Designing a minibinder against a probable chorismate pyruvate-lyase

The target was a probable chorismate pyruvate-lyase from Salinivibrio.

Target sequence, possibly one domain of the protein: MSELNHTYLEALQTARWERPDIAALKRTAEGSWLLESHSMTARLKQHCHDFDVDVIAVYQLTPDKLTDSEVALIGQEACVVREVVLKGDGLPWLCARTLMPASTLEGQGGHLHALGTEPLGQHVFKQRASRRDAIETANVACLSHQLHARRSRLWLHNRPMLVAELFLPSSPVYGKEIPA

Starting minibinder: QEIDKDLVEEIIEILQEIAEDLEKKAKKKKKGKKKFKGFKNFKGSTDFKMYIKGIQKLISELQSELN

Folding the sequences together gives this model.
């Protein structure tokens, strides 16, 4: 199991991210999962009785280890990386790799405390709602499967993080071949 | 923009898990236990403490967004 999880996480890092064809994806059940703008975890929980998160690794990446597309989305700075596998009813459904820039994790108030009493601080606070944007998709070949993947940017107020997700073969994304 | 409460809760859970992991690693490093895999560039307890404090503050801010 741990070797399989690392294999999937390595495969996720080979993804070639593409802008989604939204109209085409909306026509498919898989596309509704890939375009999910709300919580993926909440959506997965609706398909199982027992939901578990296995934390595989938490580590730091230096800024030079970020790809050009990652830098374009979250900036070039050291990141904390979280790698997990989400399981429904004991089955591995999704592995995720999240990049969290150090400035995102230091909290909103560090720099803004020093400058946050200025009028510009009110404009920044208008963008406080957490949101998802920049959804990109990929197909990832792994262990004789063609697996769906997506990457998206989450905004924690005005601070970004980047989430890459690989939907594993047992995931409800691929549908049920045998109805309950 | 409308508040996506389920997304905010998911982010809070992620941050809580990271803070807990960093706390465990900070305690092991304080006691001179073996270095953690994946934190090769995290030297000393100060790095863990800074991230934990920032994460806890960010969790508090996100929790207020739910209200």
């Amino acid at each position: 199991m741990s070797e399989l999880n690392h294999t999937y996480l390595e495969a996720l890092q080979t993804a070639r991210w593409e802008r989604p064809d939204i109209a085409a994806l909306k026509r498919t059940a898989e596309g509704s999962w890939l375009l999910e703008s709300h919580s993926m975890t909440a959506r997965l929980k609706q398909h199982c009785h027992d939901f578990d998160v296995d934390v595989i690794a938490v580590y730091q990446l230096t800024p030079d280890k970020l790809t050009d597309s990652e830098v374009a989305l979250i900036g070039q700075e050291a990141c904390v990386v979280r790698e997990v596998v989400l399981k429904g009813d004991g089955l591995p459904w999704l592995c995720a790799r999240t990049l969290m820039p150090a400035s995102t994790l230091e909290g909103q108030g560090g720099h803004l405390h020093a400058l946050g009493t200025e009028p510009l601080g009110q404009h920044v606070f208008k963008q406080r709602a957490s949101r998802r944007d920049a959804i990109e998709t990929a197909n990832v070949a792994c262990l004789s499967h063609q697996l769906h993947a997506r990457r998206s940017r989450l905004w924690l107020h005005n601070r970004p993080m980047l989430v890459a997700e690989l939907f594993l073969p047992s995931s409800p994304v691929y549908g049920k071949e045998i109805p309950a | 923009q409308e508040i996506d409460k389920d997304l905010v809760e998911e982010i809070i859970e992620i941050l809580q898990e990271i803070a807990e992991d960093l706390e465990k690693k900070a305690k092991k490093k304080k006691k001179g236990k073996k270095k953690f895999k994946g934190f090769k560039n995290f030297k000393g307890s100060t790095d863990f403490k800074m991230y934990i404090k920032g994460i806890q503050k960010l969790i508090s801010e996100l929790q207020s967004e739910l209200n």

Every structure and binding outcome here was predicted by computer, and none was measured in an experiment.

The first variant changed Ile14Thr in the binder's first helix, and it was probably about as good a binder as the starting design. Ile14 had rested against the target's Arg82, which the smaller, more polar threonine only grazed. That contact apparently could be loosened at little cost. The starting design stayed the best so far.

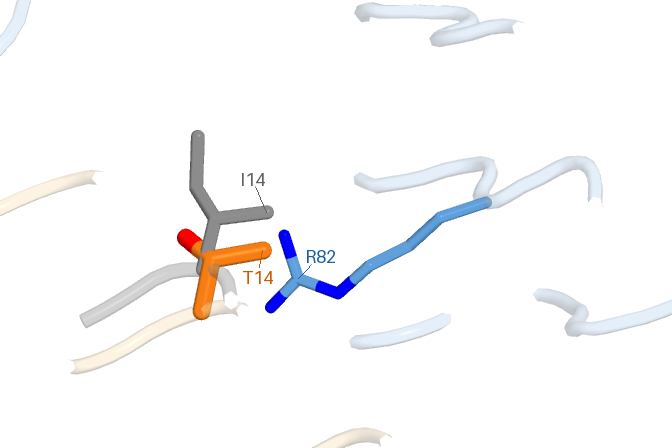
Ile14Thr beside the target's Arg82, with the old side chain in gray, the new one in orange and target residues in blue. Each close-up shows one of several predicted models, with close polar atoms joined by dashes; the description keeps to bonds found in a majority of the models.

Given Leu58Tyr, in the second helix, the next variant was expected to surpass the starting design. Leucine had leaned on the target's Leu156. Tyrosine reached the target's Thr104 and Arg159 and made a hydrogen bond to the backbone of Leu156, a mix of contacts open to a ring tipped with a hydroxyl. The binder's Asp4 also gained hydrogen bonds, so the benefit may not have been purely local. This became the best design so far.

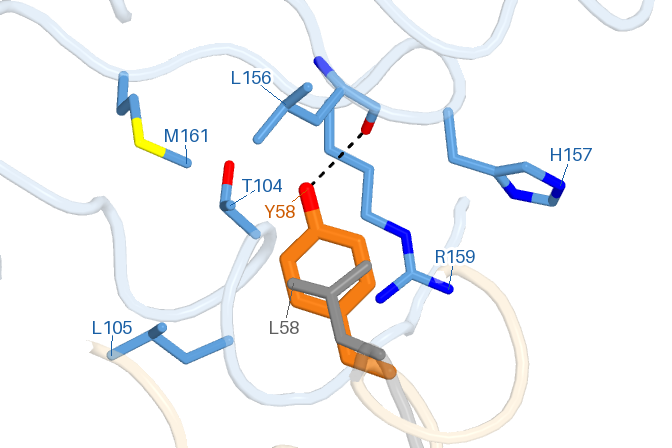
Leu58Tyr among the target's Thr104, Leu156 and Arg159.

Together, Glu2Lys, Asp6Asn and Leu7His, near the binder's N-terminus, were predicted to hurt binding badly. Glu2 had made a backbone hydrogen bond to the target's Ser130, Asp6 had touched the target's Ala42, and Leu7 had sat against the target's Ser39 and Leu154. Afterward the binder could not be placed reliably. Removing negative charge or putting polar histidine against a leucine could have mattered, but the effects could not be separated. All were discarded.

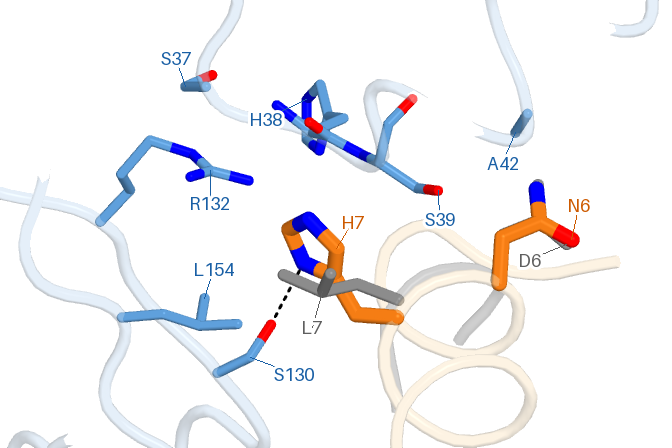
Leu7His and Asp6Asn near the target's Ser39, Ala42 and Leu154.

With Lys25Leu, in the first helix, the modelled interface bound far worse. Lys25 had only brushed the target's Val58, and the leucine variant gave no trustworthy arrangement of the complex. Such a faint contact did not explain so large a loss. Lysine stayed.

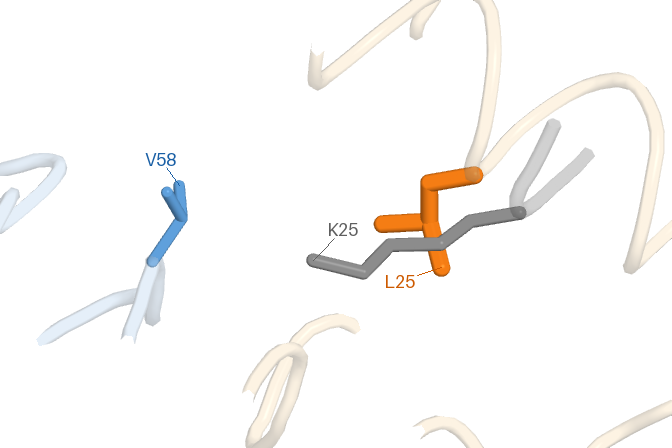
Lys25Leu next to the target's Val58.

Versus the best design so far, the Phe42His variant was probably an equally good binder. In the loop between the binder's helices, phenylalanine had lain against the target's Gln60. Histidine instead met the target's Ala102 and Glu106, hydrogen bonding to the latter through both side chain and backbone. The new polar contacts seemed to be an even trade, and Phe42 was kept.

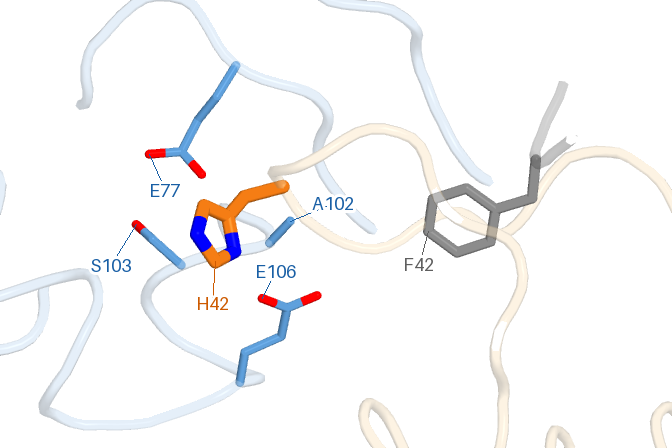
Phe42His near the target's Ala102 and Glu106, with the old binder laid onto the new pose.

With Tyr58Ala, in the second helix, the design was expected to outdo the best so far. Alanine gave up tyrosine's contacts with the target's Thr104 and Arg159 and its hydrogen bond, and simply touched the target's Leu156. Meanwhile, the binder's Leu7 regained the target's Arg131, and the binder's Glu10 gained a hydrogen bond to the backbone of the target's Met40. Side-chain size could not explain why both tyrosine and alanine beat leucine; perhaps each let the helices settle differently. Ala58 was carried forward.

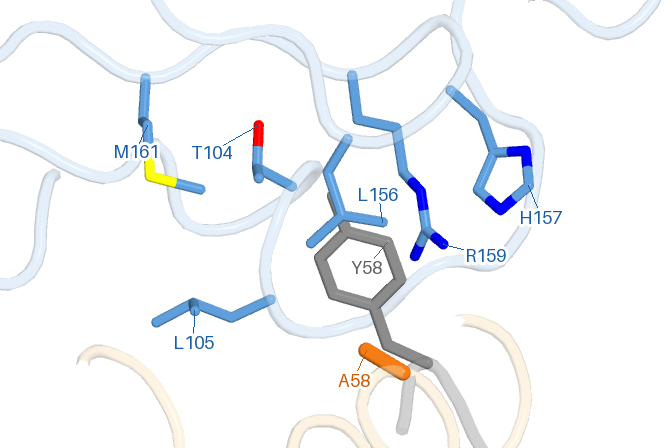
Tyr58Ala among the target's Thr104, Leu156 and Arg159.

The combination of Asp4Gln, Ile14Lys and Gly54Arg was computed to damage binding severely. Asp4, in the opening loop, had hydrogen bonded to the target's His38, Ile14 had met the target's Arg82, and Gly54, in the second helix, had skimmed the target's Leu105 and Glu106. No dependable pose remained. Lysine beside arginine risks repulsion, and arginine needs far more room than glycine, but no single change could be blamed. None was kept.

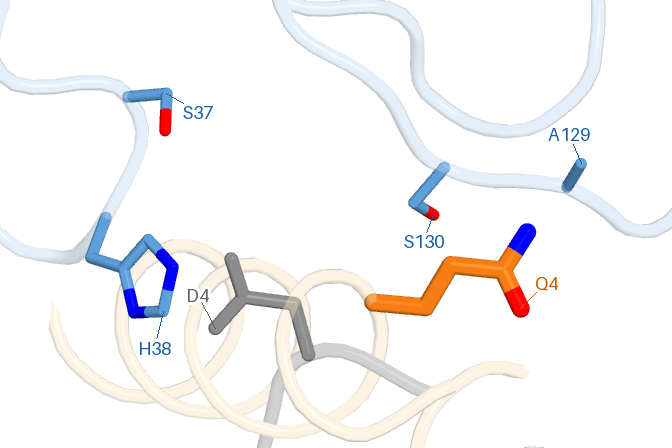
Asp4Gln near the target's Ser37 and His38.

For Asp4Glu alone, the predicted interface bound much worse. The loop aspartate had both nestled against the target's His38 and hydrogen bonded to it, whereas with glutamate the binder's placement became uncertain. The charge was unchanged and the side chain just one carbon longer, suggesting that aspartate's short reach mattered. That would also fit the earlier variant carrying the similarly long glutamine. Asp4 was retained.

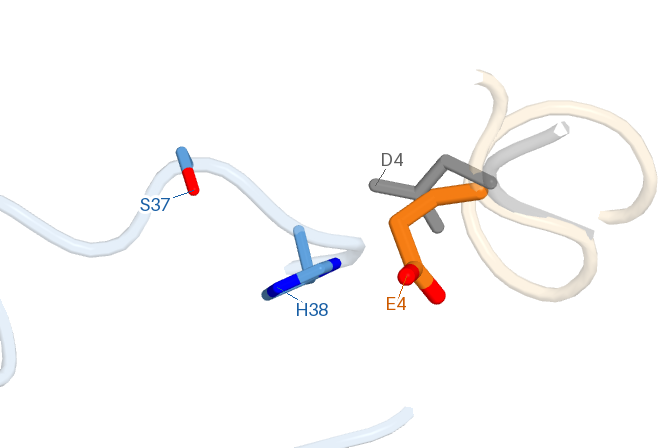
Asp4Glu beside the target's Ser37 and His38.

Compared with the best design so far, the Asp6Asn variant was probably a far weaker binder. At the start of the first helix, asparagine touched the target's Ala42 just as aspartate had. Farther away, the binder's Met50 picked up the target's Glu106, and the binder's Lys37 lost the target's Tyr59. These small shifts did not account for the drop, and the change was set aside.

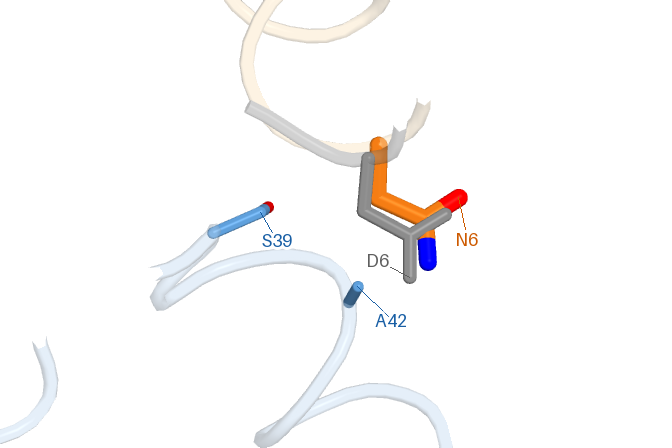
Asp6Asn near the target's Ser39 and Ala42.

Given Asp21Glu in the first helix, with Tyr51Ile and Ile55Val in the second, the variant was expected to surpass the best design so far. Asp21 had touched the target's Val58, and the longer glutamate reached the target's Val55 too. Tyr51 had hydrogen bonded to the target's Gln60 and lain against its Val80 and Ala102; isoleucine moved to the target's Leu105. The binder's Val55 kept its predecessor's contact with Leu105 and added a backbone-to-backbone hydrogen bond to it. Smaller hydrophobic side chains may have seated the second helix more snugly, though the credit belonged to the set as a whole. All three changes were carried forward.

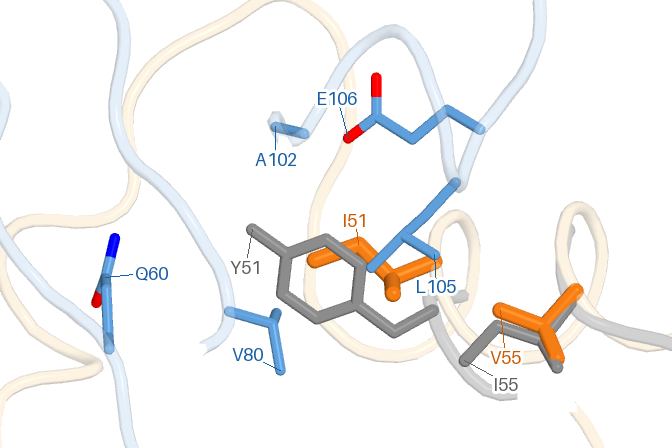
Tyr51Ile and Ile55Val with the target's Gln60, Val80, Ala102 and Leu105.

The Asp6Asn change, made on this new background, was predicted to be roughly neutral for binding. Either side chain again touched the target's Ala42. The second helix lost some of its hold on the target's Leu105, while the binder's Leu22 gained the target's Val58. The contacts did not reveal why the same change had been so costly before; its effect seemed to depend on the rest of the binder. Asp6 stayed.

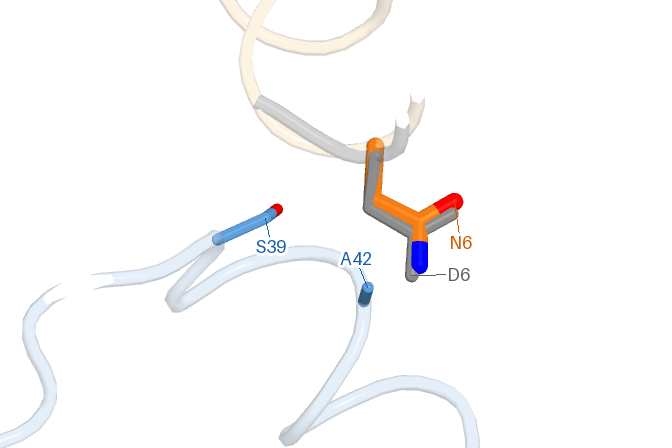
Asp6Asn on the updated binder, near the target's Ser39 and Ala42.

With Ile11Val in the first helix and Lys37Val and Lys43Ile in the connecting loop, the modelled interface bound worse. Ile11 had spanned the target's Leu154 and Leu156, but the shorter valine reached only Leu154. The lysines had lightly brushed the target's Tyr59 and Gln60, and their replacements made no lasting contact. Thinner coverage of the leucines was a plausible cause, though the loop changes could also have contributed. The variant was dropped.

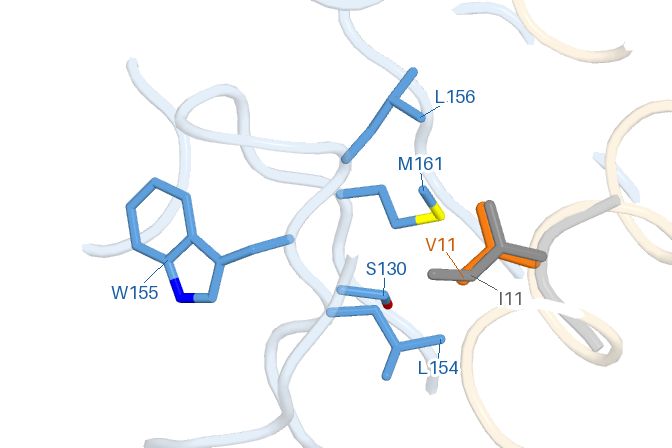
Ile11Val facing the target's Leu154, Leu156 and Met161.

Against the best design so far, the Leu7Val variant was probably the weaker binder. From the first helix, leucine had reached the target's Arg131 and Leu154. Valine kept Arg131 and touched the target's Ser130 but lost Leu154. A turn along, the binder's Glu10 lost hydrogen bonds to the target's Ser39 and Met40 and came near the like-charged Glu165. Leucine's hydrophobic reach may have helped hold this end of the helix in position, and it was kept.

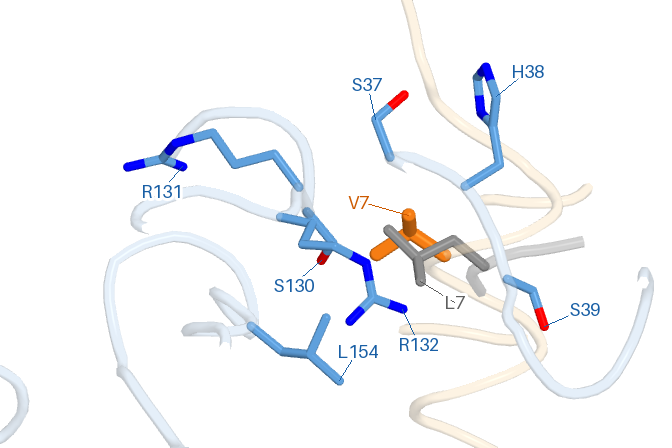
Leu7Val among the target's Ser130, Arg131 and Leu154.

Carrying Glu10Arg, Lys37Glu and Ile51Asp, the next variant was expected to fall far short of the best design so far. Glu10, in the first helix, had hydrogen bonded to the target's Ser39 and the backbone of Met40 and Thr41, and formed a salt bridge with the target's Arg132. The loop's Lys37 had grazed the target's Tyr59, and Ile51 had rested on the target's Leu105. The variant yielded no credible complex. Arginine would be a poor substitute for glutamate's hydrogen bond acceptors and negative charge, and aspartate a poor partner for leucine, but neither was tested alone. The changes were discarded.

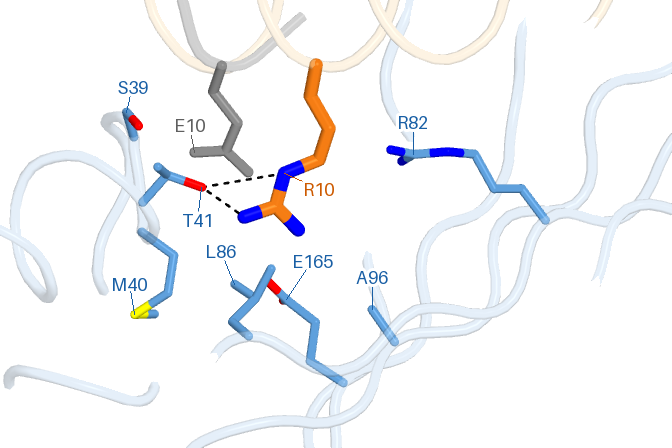
Glu10Arg near the target's Ser39, Met40, Thr41 and Glu165.

The Glu17Gln change, in the middle of the first helix, was computed to make little difference to binding. Glutamate had touched the target's Val55 and formed a salt bridge with the target's Arg82. Glutamine kept the Val55 contact and hydrogen bonded to Arg82 instead, suggesting that a neutral partner of the same length was enough. Glu17 remained.

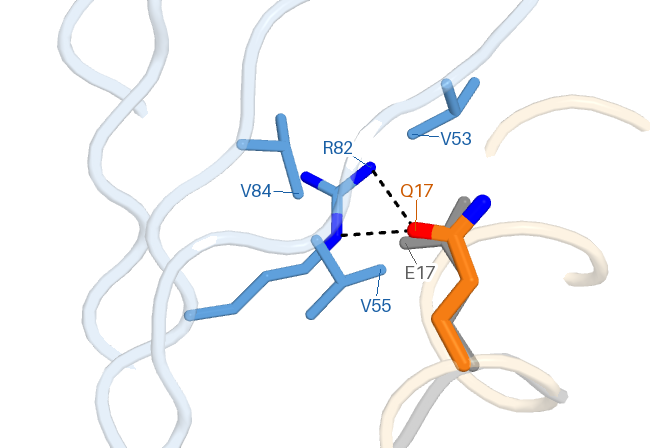
Glu17Gln with the target's Val55 and Arg82.

For Phe48Trp, in the second helix, the predicted interface bound about as well as before. Phenylalanine had no consistent contact with the target, while the larger tryptophan reached the target's Val80. The extra hydrophobic contact brought no clear benefit, so Phe48 stayed.

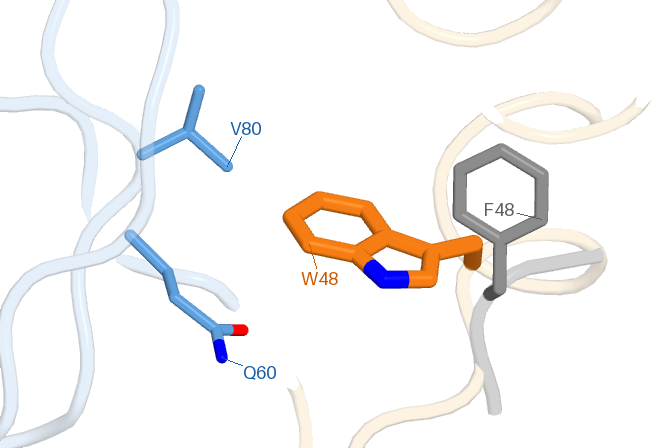
Phe48Trp near the target's Gln60 and Val80.

The best design overall carried Asp21Glu, Tyr51Ile, Ile55Val and Leu58Ala, the last reached by way of tyrosine. It was predicted to bind far better than the starting design, with a confidently modelled interface.

Final minibinder: QEIDKDLVEEIIEILQEIAEELEKKAKKKKKGKKKFKGFKNFKGSTDFKMIIKGVQKAISELQSELN

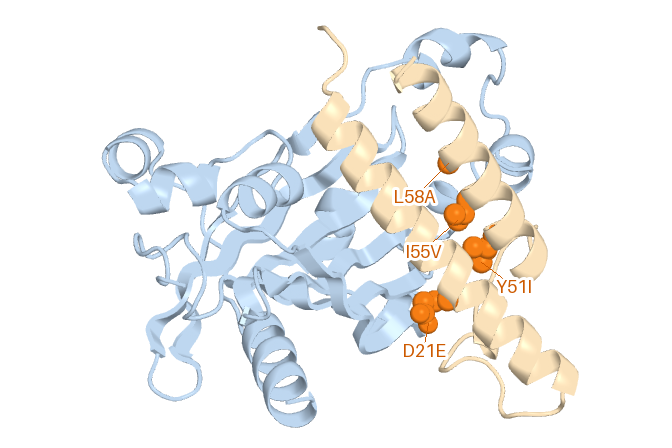
The whole final complex, with the target in pale blue, the binder in pale orange and side chains that differ from the start as orange spheres.

The predictions favored a binder anchored by polar contacts near its N-terminus: a short aspartate at position 4 for the target's His38, and a glutamate at 10 for the target's Ser39, Met40, Thr41 and Arg132. Beside these, they favored full-length hydrophobic side chains, Leu7 and Ile11, over the target's Leu154 and Leu156. Farther along, the binder's Ile18, Glu21 and Lys25 gathered around the target's Val58, and either glutamate or glutamine at 17 suited the target's Arg82. On the second helix, the favored set was compact and nonpolar, with Ile51 and Val55 against the target's Leu105 and alanine at 58.

The predictions argued against lengthening the binder's Asp4, shortening Leu7 or replacing Lys25 with leucine, and made asparagine at 6 a risk. Variants that brought positive charge to 10 or 14, or negative charge to 51, were also modelled to bind far worse, though always alongside other changes. New contacts at binder positions 42 and 48 offered no clear predicted gain.